Q: What chemical problem does this site pose for a binder?

A: The target is a probable chorismate pyruvate-lyase from Rheinheimera, possibly just one domain of it. In bacteria, this enzyme makes 4-hydroxybenzoate, a precursor of ubiquinone. The site combines helices with a connecting loop. Much of it is greasy, which calls for nonpolar contact, but it also has acids, a histidine and exposed loop backbone, which want polar partners. A small helical binder has to serve both needs at once. All structures and outcomes discussed here are computed, not measured, and experiments could show different effects on binding.

Q: Here are the two chains, beginning with the target.
Target sequence: MIDVDMAPIWQANWSEHKPEGITPIWLDWLLEAGSLTARLQRTGRAFSLHLVRQQDIELPAFLQQRWQTRHGLLREVVLLLDQQPCIYAQSFLPDHTVLALQPLAMLGAVPLGHYIFTQPELSRSTIEIAEFAEGLQLPGLGVLPQLWGRRSYFTLSQHELLVQELYLPALTEFI
Starting binder, a 64-residue minibinder: NEEEYQKLFKAIEELYALAVEAGETPREVYNLRKKIREGSPDSEEFLEVLQKEIKKYKRKLGLQ

Folding the sequences together gives this model.
């Protein structure tokens, strides 16, 4: 039985390669090298952030293996334009990242990018893209159609975190 | 706005530095700030409480 307090793991075939069937506009948005939050804000539409949850968790097995630690912090937010949900973002931070970079655990409704992209020694892994078949269900969003997602690892001063982002259907109205 | 975010980040980091100098462990400081964050969902309220805690540590250290 899955623990109801554990974050769902978005199972996907994550790949660094351009997926087949993706339009150029979607690919451009998925491969945004800077802050996705800043890009949303540059649309000129009313930007807001909803904090879905932030909680201490037992990390998924692949992250326990990668980071050699059992526990970390889960943060999930929805980024909205004109009150329409555009991005569902899920961040995993191992305990040592949380302790070393404690503002990341204190953000509340502050977008993660406002902290991360102002830090010295920021690096980012290659962005991986995945397709999510129709039927994914997210808190407060019901059952979703086919979606595109991305993930990458950010490193700040030798401390890593994972950010995974699903691009929600309403975003098409702003692209 | 960005200026308000930077004030918040500076206060979080300043409290950490002062508390550690006063003998708190990194875990103890994390737990303190997490409890304050949870009790102060509004960022302005959170900043105000952080600044009160900063003053407390400055007095403990003889800086004020």
């Amino acid at each position: 039985m899955i623990d109801v307090d554990m974050a769902p793991i978005w199972q996907a075939n994550w790949s660094e390669h351009k997926p087949e069937g993706i339009t150029p506009i979607w690919l451009d948005w998925l491969l945004e090298a800077g802050s996705l939050t800043a890009r949303l804000q540059r649309t000129g539409r009313a930007f807001s952030l909803h904090l879905v949850r932030q909680q201490d968790i037992e990390l998924p097995a692949f992250l326990q293996q990668r980071w050699q630690t059992r526990h970390g912090l889960l943060r999930e937010v929805v980024l909205l334009l004109d009150q329409q949900p555009c991005i569902y973002a899920q961040s995993f931070l191992p305990d040592h990242t949380v302790l070393a970079l404690q503002p990341l655990a204190m953000l509340g409704a502050v977008p993660l990018g406002h902290y991360i992209f102002t830090q010295p020694e920021l690096s980012r892994s290659t962005i991986e893209i995945a397709e999510f078949a129709e039927g994914l269900q997210l808190p407060g969003l019901g059952v979703l159609p086919q979606l595109w997602g991305r993930r990458s690892y950010f490193t700040l001063s030798q401390h890593e975190l994972l950010v995974q982002e699903l691009y929600l259907p309403a975003l098409t109205e702003f692209i | 706005n960005e200026e308000e975010y930077q004030k918040l980040f500076k206060a979080i980091e300043e409290l950490y530095a002062l508390a550690v100098e006063a003998g708190e462990t990194p875990r103890e400081v994390y737990n303190l700030r997490k409890k304050i964050r949870e009790g102060s969902p509004d960022s302005e309220e959170f900043l105000e409480v952080l600044q009160k805690e900063i003053k407390k540590y400055k007095r403990k250290l003889g800086l004020q």
The first variant carries two edits, Y5N in helix 1 and Y30W in helix 2. The starting design has no modelled pose reliable enough to say what either tyrosine touches. Is this pair likely to be harmful to binding?

A: Yes, likely harmful, by the prediction. The parent stays as it is. The variant has no reliable pose either, so contacts can't explain the result. Y5N removes an aromatic ring while Y30W keeps one, and nothing here separates their effects.

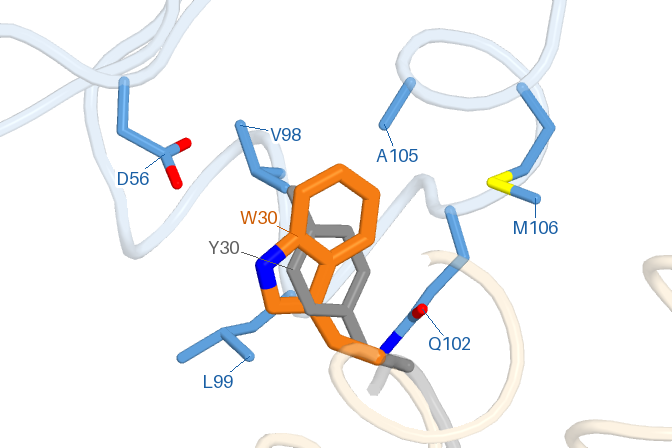
Close-up of Y30W, with the old side chain gray, the new one orange and the target's residues blue, among them V98, L99, Q102 and M106. Throughout, dashed lines are the polar contacts of just the one model drawn; the text follows the consensus of the predictions, so the two can differ.

Q: Next come R33K and K34E, neighbors in helix 2. The old contacts are still unknown. Explain what this pair does to the binding of the binder.

A: It is predicted to impair binding, so the parent is kept. Again there is no dependable pose to read. R33K preserves a positive charge and K34E reverses one, which makes the reversal a reasonable suspect, but the two edits were only tried together.

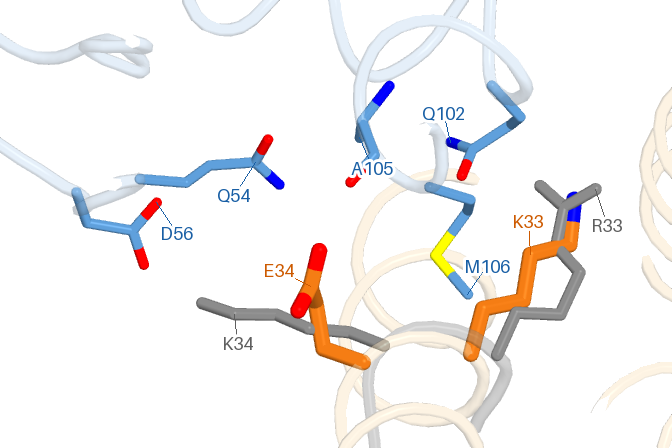
Close-up of R33K and K34E, with target residues Q54, D56, Q102, A105 and M106.

Q: Suppose N31E in helix 2 and S43E in helix 3 were introduced into the binder. The old contacts can't be read here either. What would happen to its binding?

A: It would likely improve, according to the model, and this variant becomes the parent. A usable pose now appears. The side chain of E43 hydrogen-bonds to the backbone of the target's A109 and rests against V110, while E31 has no lasting contact with the target. The polar end of E43 probably suits the exposed loop backbone, though N31E can't be ruled out as a contributor.

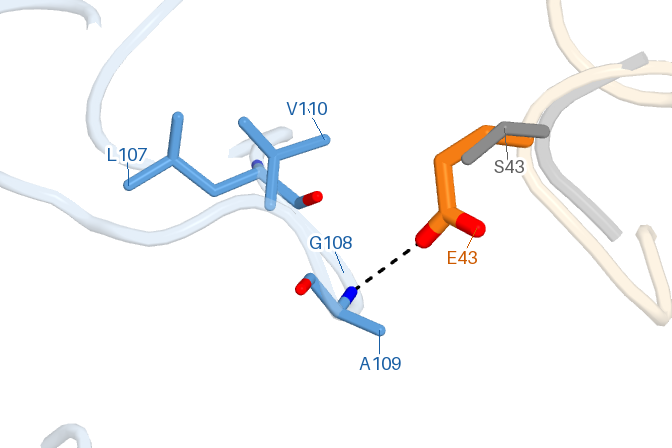
Close-up of S43E beside target residues L107, G108, A109 and V110.

Q: On that new parent, the edits are I12K in helix 1 and P26N in helix 2. I12 sits against the target's P103 and M106, and the backbone of P26 hydrogen-bonds to Q102. Does the I12K and P26N variant retain less affinity for the target than the parent?

A: Yes, it is predicted to retain far less, and the parent stands. The variant has no trustworthy pose, so its new contacts are unknown. A likely cost is putting a charged lysine where isoleucine met a nonpolar surface. P26N may also contribute.

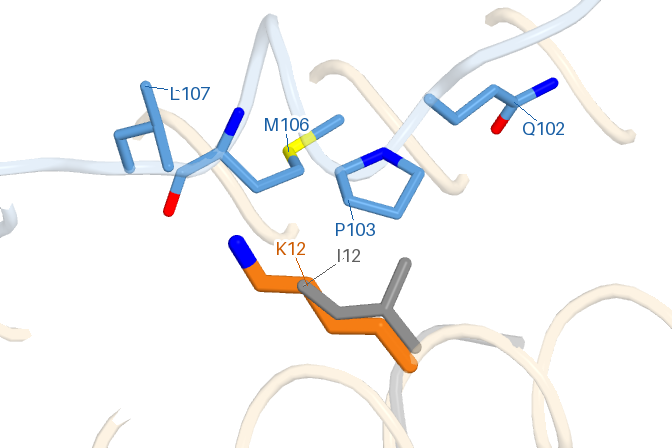
Close-up of I12K, laid onto the earlier design's pose, with target residues Q102, P103, M106 and L107.

Q: Now a single edit, R37Y in helix 2. R37 lies along the target's M106. Tag the variant better, worse or tie.

A: Worse, as predicted, so the parent is unchanged. No reliable pose shows where Y37 goes. The edit gives up a long, positively charged side chain for an aromatic one, and losing that charge may be what hurts.

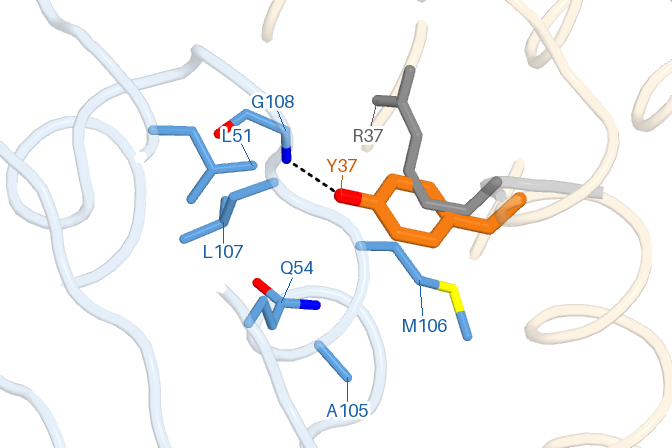
Close-up of R37Y, with target residues including L51, Q54, M106 and G108.

Q: E43Y changes the helix 3 glutamate whose side chain hydrogen-bonds to the backbone of A109 and rests on V110. Is E43Y likely to be harmful to binding?

A: Yes, likely harmful in the model's view, and the parent keeps E43. The tyrosine's own contacts can't be read with confidence. Losing the glutamate's hydrogen bond is one possible cause, but without a pose it remains unconfirmed.

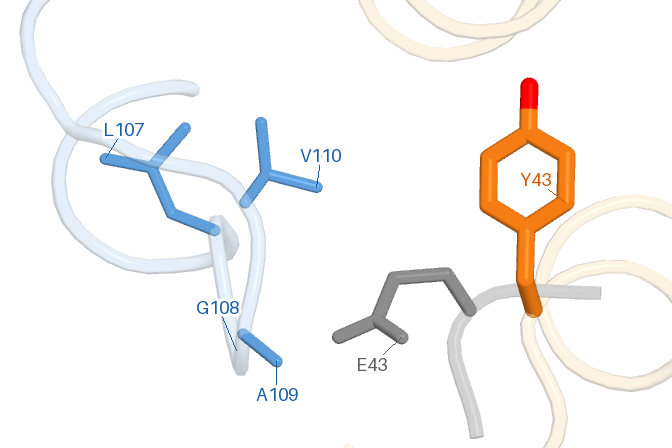
Close-up of E43Y beside target residues L107, G108, A109 and V110.

Q: E13D shortens an acid in helix 1 by one carbon. E13 makes only light contact with the target's P103 and Y115. Explain what E13D does to the binding of the binder.

A: It is predicted to impair binding badly, and the parent is retained. The charge is unchanged and the old contacts were slight, so they don't account for so large a drop. The variant's pose is too uncertain to help.

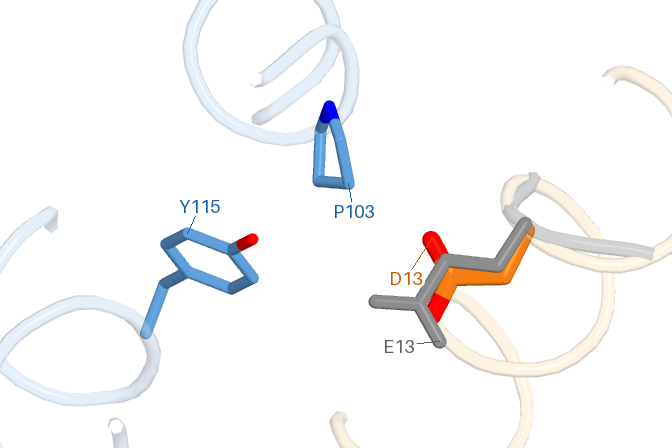
Close-up of E13D, laid onto the earlier design's pose, with target residues P103 and Y115.

Q: Suppose R33F were introduced into helix 2. R33 hydrogen-bonds to the target's Q102 and lies against both Q102 and M106. What would happen to binding?

A: It would likely improve by a large margin, the model suggests, and R33F joins the parent. F33 still covers Q102 and M106 but gives up the hydrogen bond, and I12 loses its contact with M106. The likely gain is a nonpolar aromatic ring against M106 in place of a charged chain.

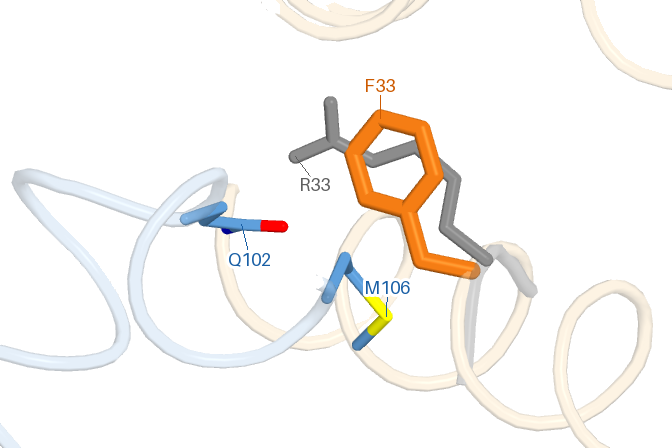
Close-up of R33F against target residues Q102 and M106.

Q: With F33 in the parent, the next pair is I12H in helix 1 and R27H in helix 2. I12 now touches P103, while R27 forms a salt bridge with the target's D95 and covers L99. Does this variant retain less affinity than the parent?

A: Yes, far less is the prediction, so the parent stays. H12 actually reaches more of the target, touching Q102, P103 and M106, and the binder's K34 gains contact with M106. H27, however, loses the salt bridge and only grazes L99. That lost charge pairing is a plausible cause, alongside a more polar residue at position 12.

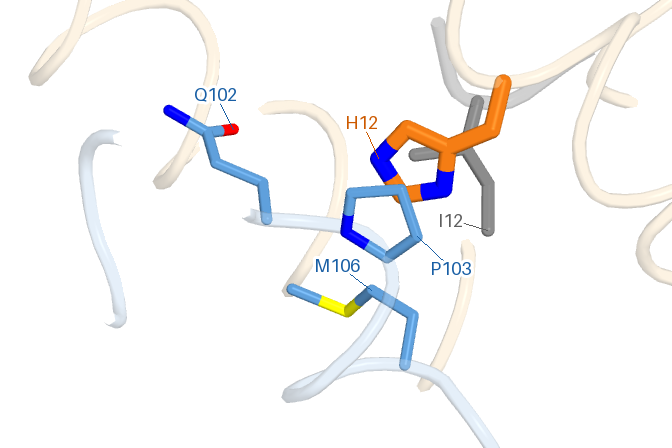
Close-up of I12H, with target residues Q102, P103 and M106.

Q: Y5D and E13D both fall in helix 1. Y5 lies over the target's V110, P111 and H114, and E13 lightly meets P103 and Y115. Tag the variant better, worse or tie.

A: Better, as predicted, and both edits enter the parent. D5 keeps contact with V110 and hydrogen-bonds to H114, while D13 keeps only a slight touch on P103. Nearby, E2 trades its hydrogen bond with H114 for packing against it, and I12 regains M106. An acid facing a histidine is a sensible match, but the edits weren't separated. E13D alone was predicted to be harmful in an earlier parent, so its effect may depend on its surroundings.

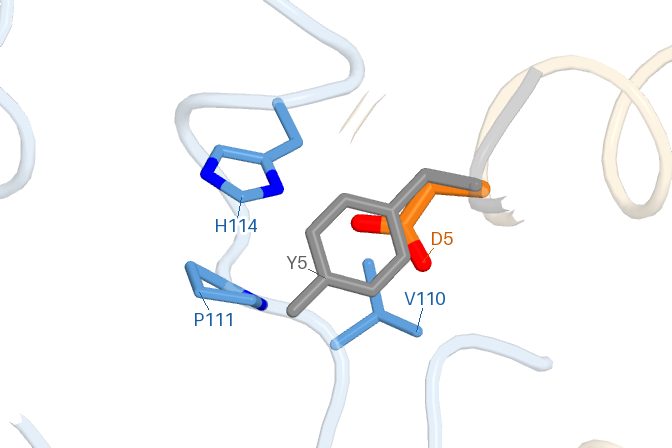
Close-up of Y5D, with target residues V110, P111 and H114.

Q: In this parent, R37 hydrogen-bonds through its side chain to the backbone of M106 and also covers that residue. E43 does the same to the backbone of A109 and covers A109 and V110. The edits are R37E and E43D. Is the pair likely to be harmful?

A: Yes, likely harmful by the prediction, and the parent is kept. E37 still covers M106 but has no hydrogen bond. D43 loses its bond too, leaving glancing contact with L107, A109 and V110. Reversing the charge at 37 and shortening the acid at 43 may both cost something, and the shares can't be divided.

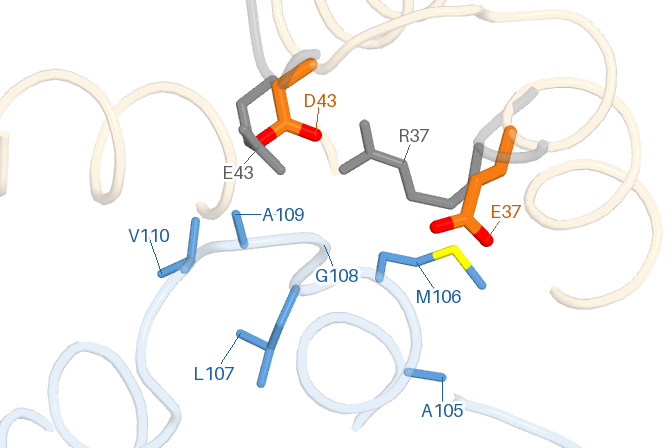
Close-up of R37E and E43D, with target residues including M106, L107, A109 and V110.

Q: I12L swaps one nonpolar side chain for another in helix 1, where I12 sits against P103 and M106. Explain what it does to the binding of the binder.

A: It is predicted to leave binding about unchanged, and the parent keeps I12. L12 covers the same two target residues, although E43 loses its packing on A109. The similar size and greasiness of the two side chains probably explain the tie.

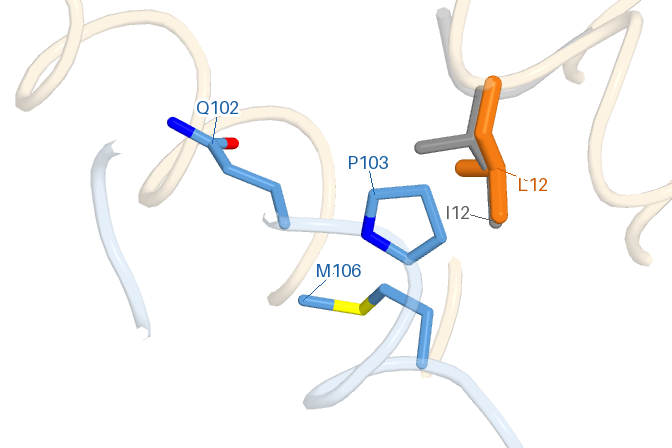
Close-up of I12L, with target residues Q102, P103 and M106.

Q: Suppose L8I and F9M were introduced into helix 1. L8 has slight contact with M106 and V110, while F9 covers L107, V110, H114 and Y115. What would happen to binding?

A: It would probably weaken greatly, the model says, so neither edit is carried forward. I8 has no lasting contact. M9 picks up P103 and keeps L107, V110 and Y115, but loses H114. Elsewhere, E2 lets go of H114 and F46 of M106. Losing the aromatic ring at 9 is a likely factor, with L8I as a possible partner in the damage.

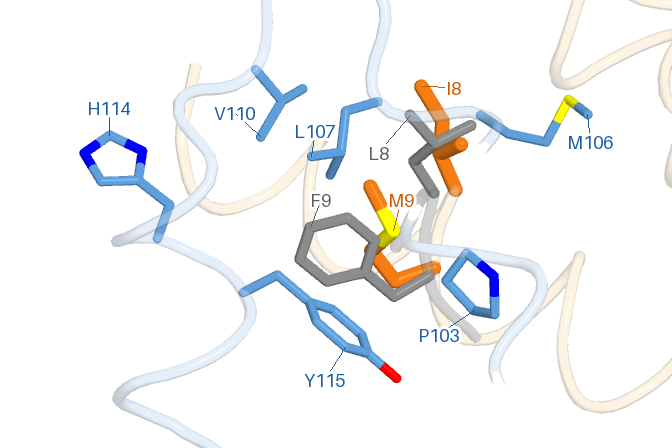
Close-up of L8I and F9M, with target residues including M106, L107, V110, H114 and Y115.

Q: F9A and I12V both trim nonpolar side chains in helix 1. The parent's F9 covers L107, V110, H114 and Y115, and its I12 covers P103 and M106. Does this variant retain less affinity than the parent?

A: Yes, it is predicted to retain less, and the parent holds. A9 reaches only Y115. V12 keeps P103 and gains Q102 but loses M106, and R37 also loses its packing there. New contacts from L8 to L107 and D13 to P103 evidently don't make up the difference. The smaller nonpolar surface is the likely reason, shared in unknown proportion.

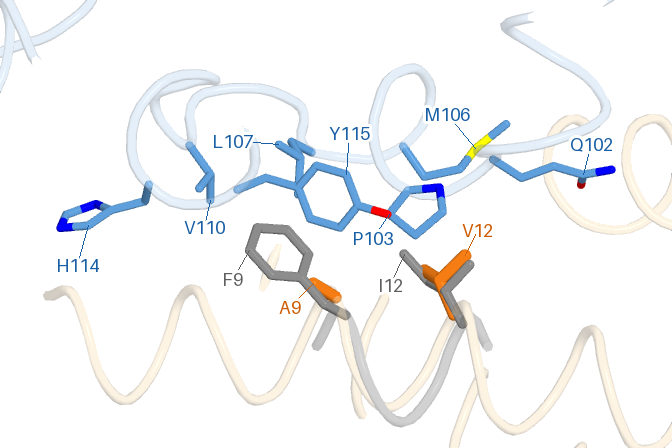
Close-up of F9A and I12V, with target residues including P103, M106, L107, V110 and Y115.

Q: F46D places an acid in helix 3, where F46 lies against the target's M106. Tag the variant better, worse or tie.

A: Worse, and by a large margin in the prediction, so F46 remains. D46 still touches M106, but Y30 loses its packing on Q102 and M106, and R37 loses its hydrogen bond to the M106 backbone. Small gains by F9 on P103, I12 on Q102 and R37 on G108 don't offset this. A charged group probably suits greasy M106 poorly.

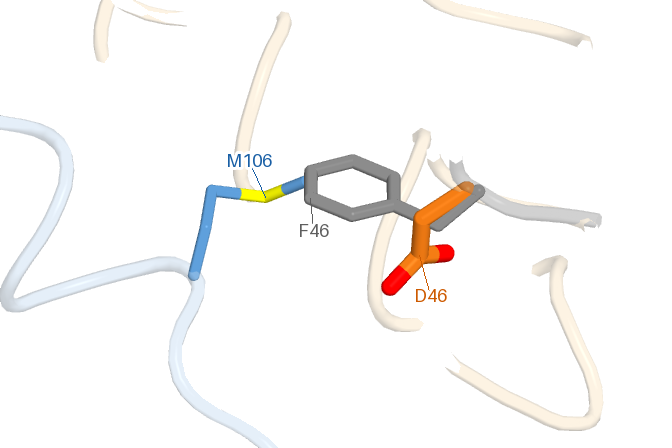
Close-up of F46D beside target residue M106.

Q: V29L and R37K are both in helix 2. V29 only skims Q102, while R37 covers M106 and hydrogen-bonds to its backbone. Is this pair likely to be harmful to binding?

A: No, likely neutral, according to the model, and the parent is unchanged. L29 still only skims Q102. K37 covers M106 without the hydrogen bond. E43 also loses its bond to A109 and its packing there, and I12 replaces Y30 in packing against Q102. Keeping a positive charge at 37 may help explain the tie, though V29L could be masking a cost.

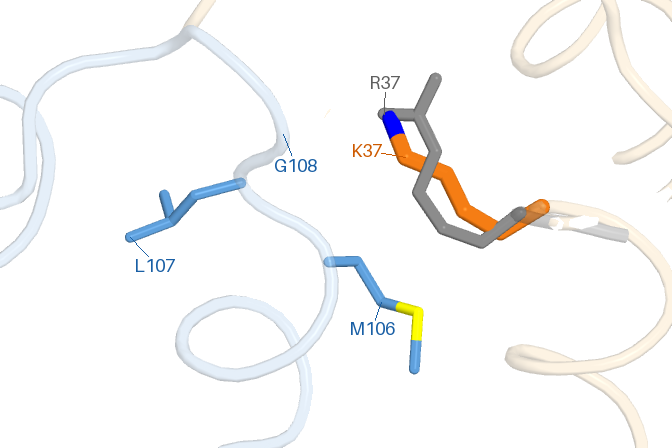
Close-up of R37K, with target residues M106, L107 and G108.

Q: P26R is in helix 2 and E43F in helix 3. P26 offers a backbone hydrogen bond to Q102. E43 bonds to the backbone of A109 and covers A109 and V110. Explain what this pair does to the binding of the binder.

A: It is predicted to leave binding about the same, so the parent stays. R26 keeps the backbone bond, as a backbone contact can survive a side-chain change, and adds packing on L99. F43 loses its hydrogen bond and A109 but keeps V110. The gain at 26 may offset the loss at 43, or that bond may matter less than it appears.

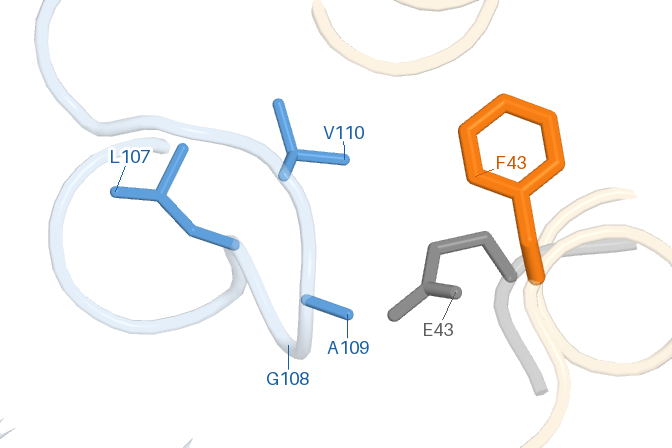
Close-up of E43F beside target residues L107, G108, A109 and V110.

Q: Suppose R27M and Y30S were introduced into helix 2. R27 has its salt bridge with D95 and covers L99. Y30 covers V98, L99, Q102, A105 and M106, and its backbone hydrogen-bonds to Q102. What would happen to binding?

A: It would probably weaken greatly in the model, and the parent keeps both residues. M27 merely grazes L99, and S30 merely grazes L99 and Q102. P26 loses its backbone bond to Q102 as well, while F9 gains P103 and I12 gains Q102. The lost charge pairing and the lost aromatic surface are both likely causes, and they can't be ranked.

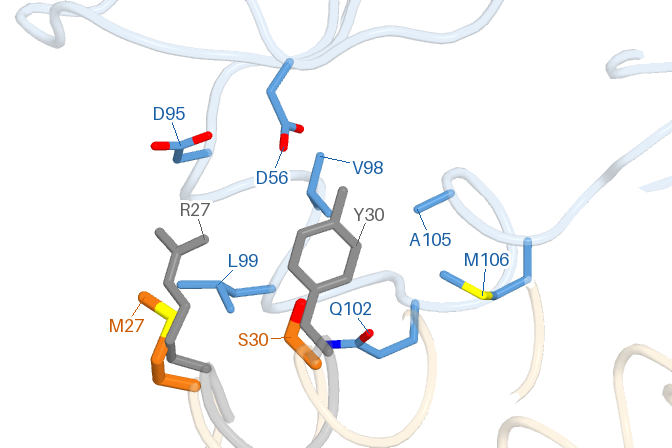
Close-up of R27M and Y30S, with target residues including D95, V98, L99, Q102 and M106.

Q: F33Y and R37H are also in helix 2. F33 covers Q102 and M106, and R37 covers M106 and hydrogen-bonds to its backbone. Does this variant retain less affinity than the parent?

A: Yes, far less is the prediction, and the parent is kept. Y33 covers the same residues as F33. H37 still covers M106 but loses its hydrogen bond, and E43 loses its bond and packing at A109. The variant with V29L and R37K showed those same losses and tied, so they don't explain the size of this drop. The added hydroxyl at 33 is one suspect, but the contacts don't settle it.

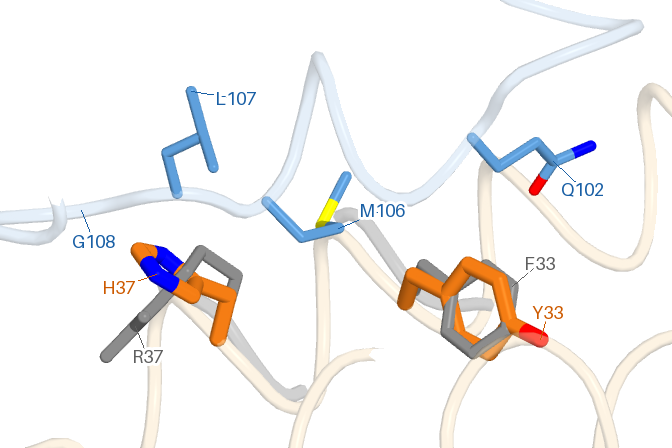
Close-up of F33Y and R37H, with target residues Q102, M106, L107 and G108.

Q: Which design stands as the overall best, and what does it say this target wants from a binder?

A: The best is the parent carrying N31E, S43E, R33F, Y5D and E13D, predicted to be far better than the start.
Final binder: NEEEDQKLFKAIDELYALAVEAGETPREVYELFKKIREGSPDEEEFLEVLQKEIKKYKRKLGLQ

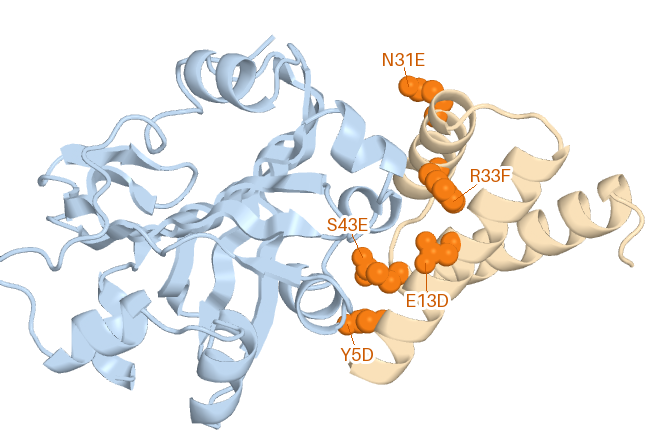
The whole final complex, with the target pale blue, the binder pale orange, and the side chains that differ from the start shown as orange spheres.

Q: Position by position, what should a designer take away?

A: The predictions favor a nonpolar core facing P103, M106 and the loop from L107 to V110. At 12, isoleucine or leucine serves equally well, while variants with lysine, histidine or valine there fare worse, each alongside another edit. At 33, phenylalanine is the clearest gain, since it was tried alone. Aromatic residues also look valuable at 9 and 30, though their replacements came in pairs. At 46, phenylalanine is favored and aspartate is clearly disfavored.

Around that core, charge should match its partner. R27 pairs with D95 and K34 with D56, so positive residues are the sensible choice at both. At 37, a long positive side chain is favored: lysine ties in a pair, while tyrosine alone, and glutamate or histidine in pairs, do worse. An acid at 5 suits H114, with the doubt that Y5D arrived together with E13D. Position 13 depends on context and deserves caution.

At 43, glutamate can bond to the loop backbone and is a sound default. Tyrosine alone does worse, as does aspartate in a pair, yet phenylalanine ties alongside P26R, so the bond may not be essential. At 26, the backbone bond to Q102 tolerates arginine.

What to avoid is charge against M106 from positions 12 or 46, shrinking the nonpolar side chains at 9 and 12, and giving up the positive charge at 27 or 37. A surviving contact is no guarantee either: several variants still touch the same target residues and are nonetheless predicted to bind much less well.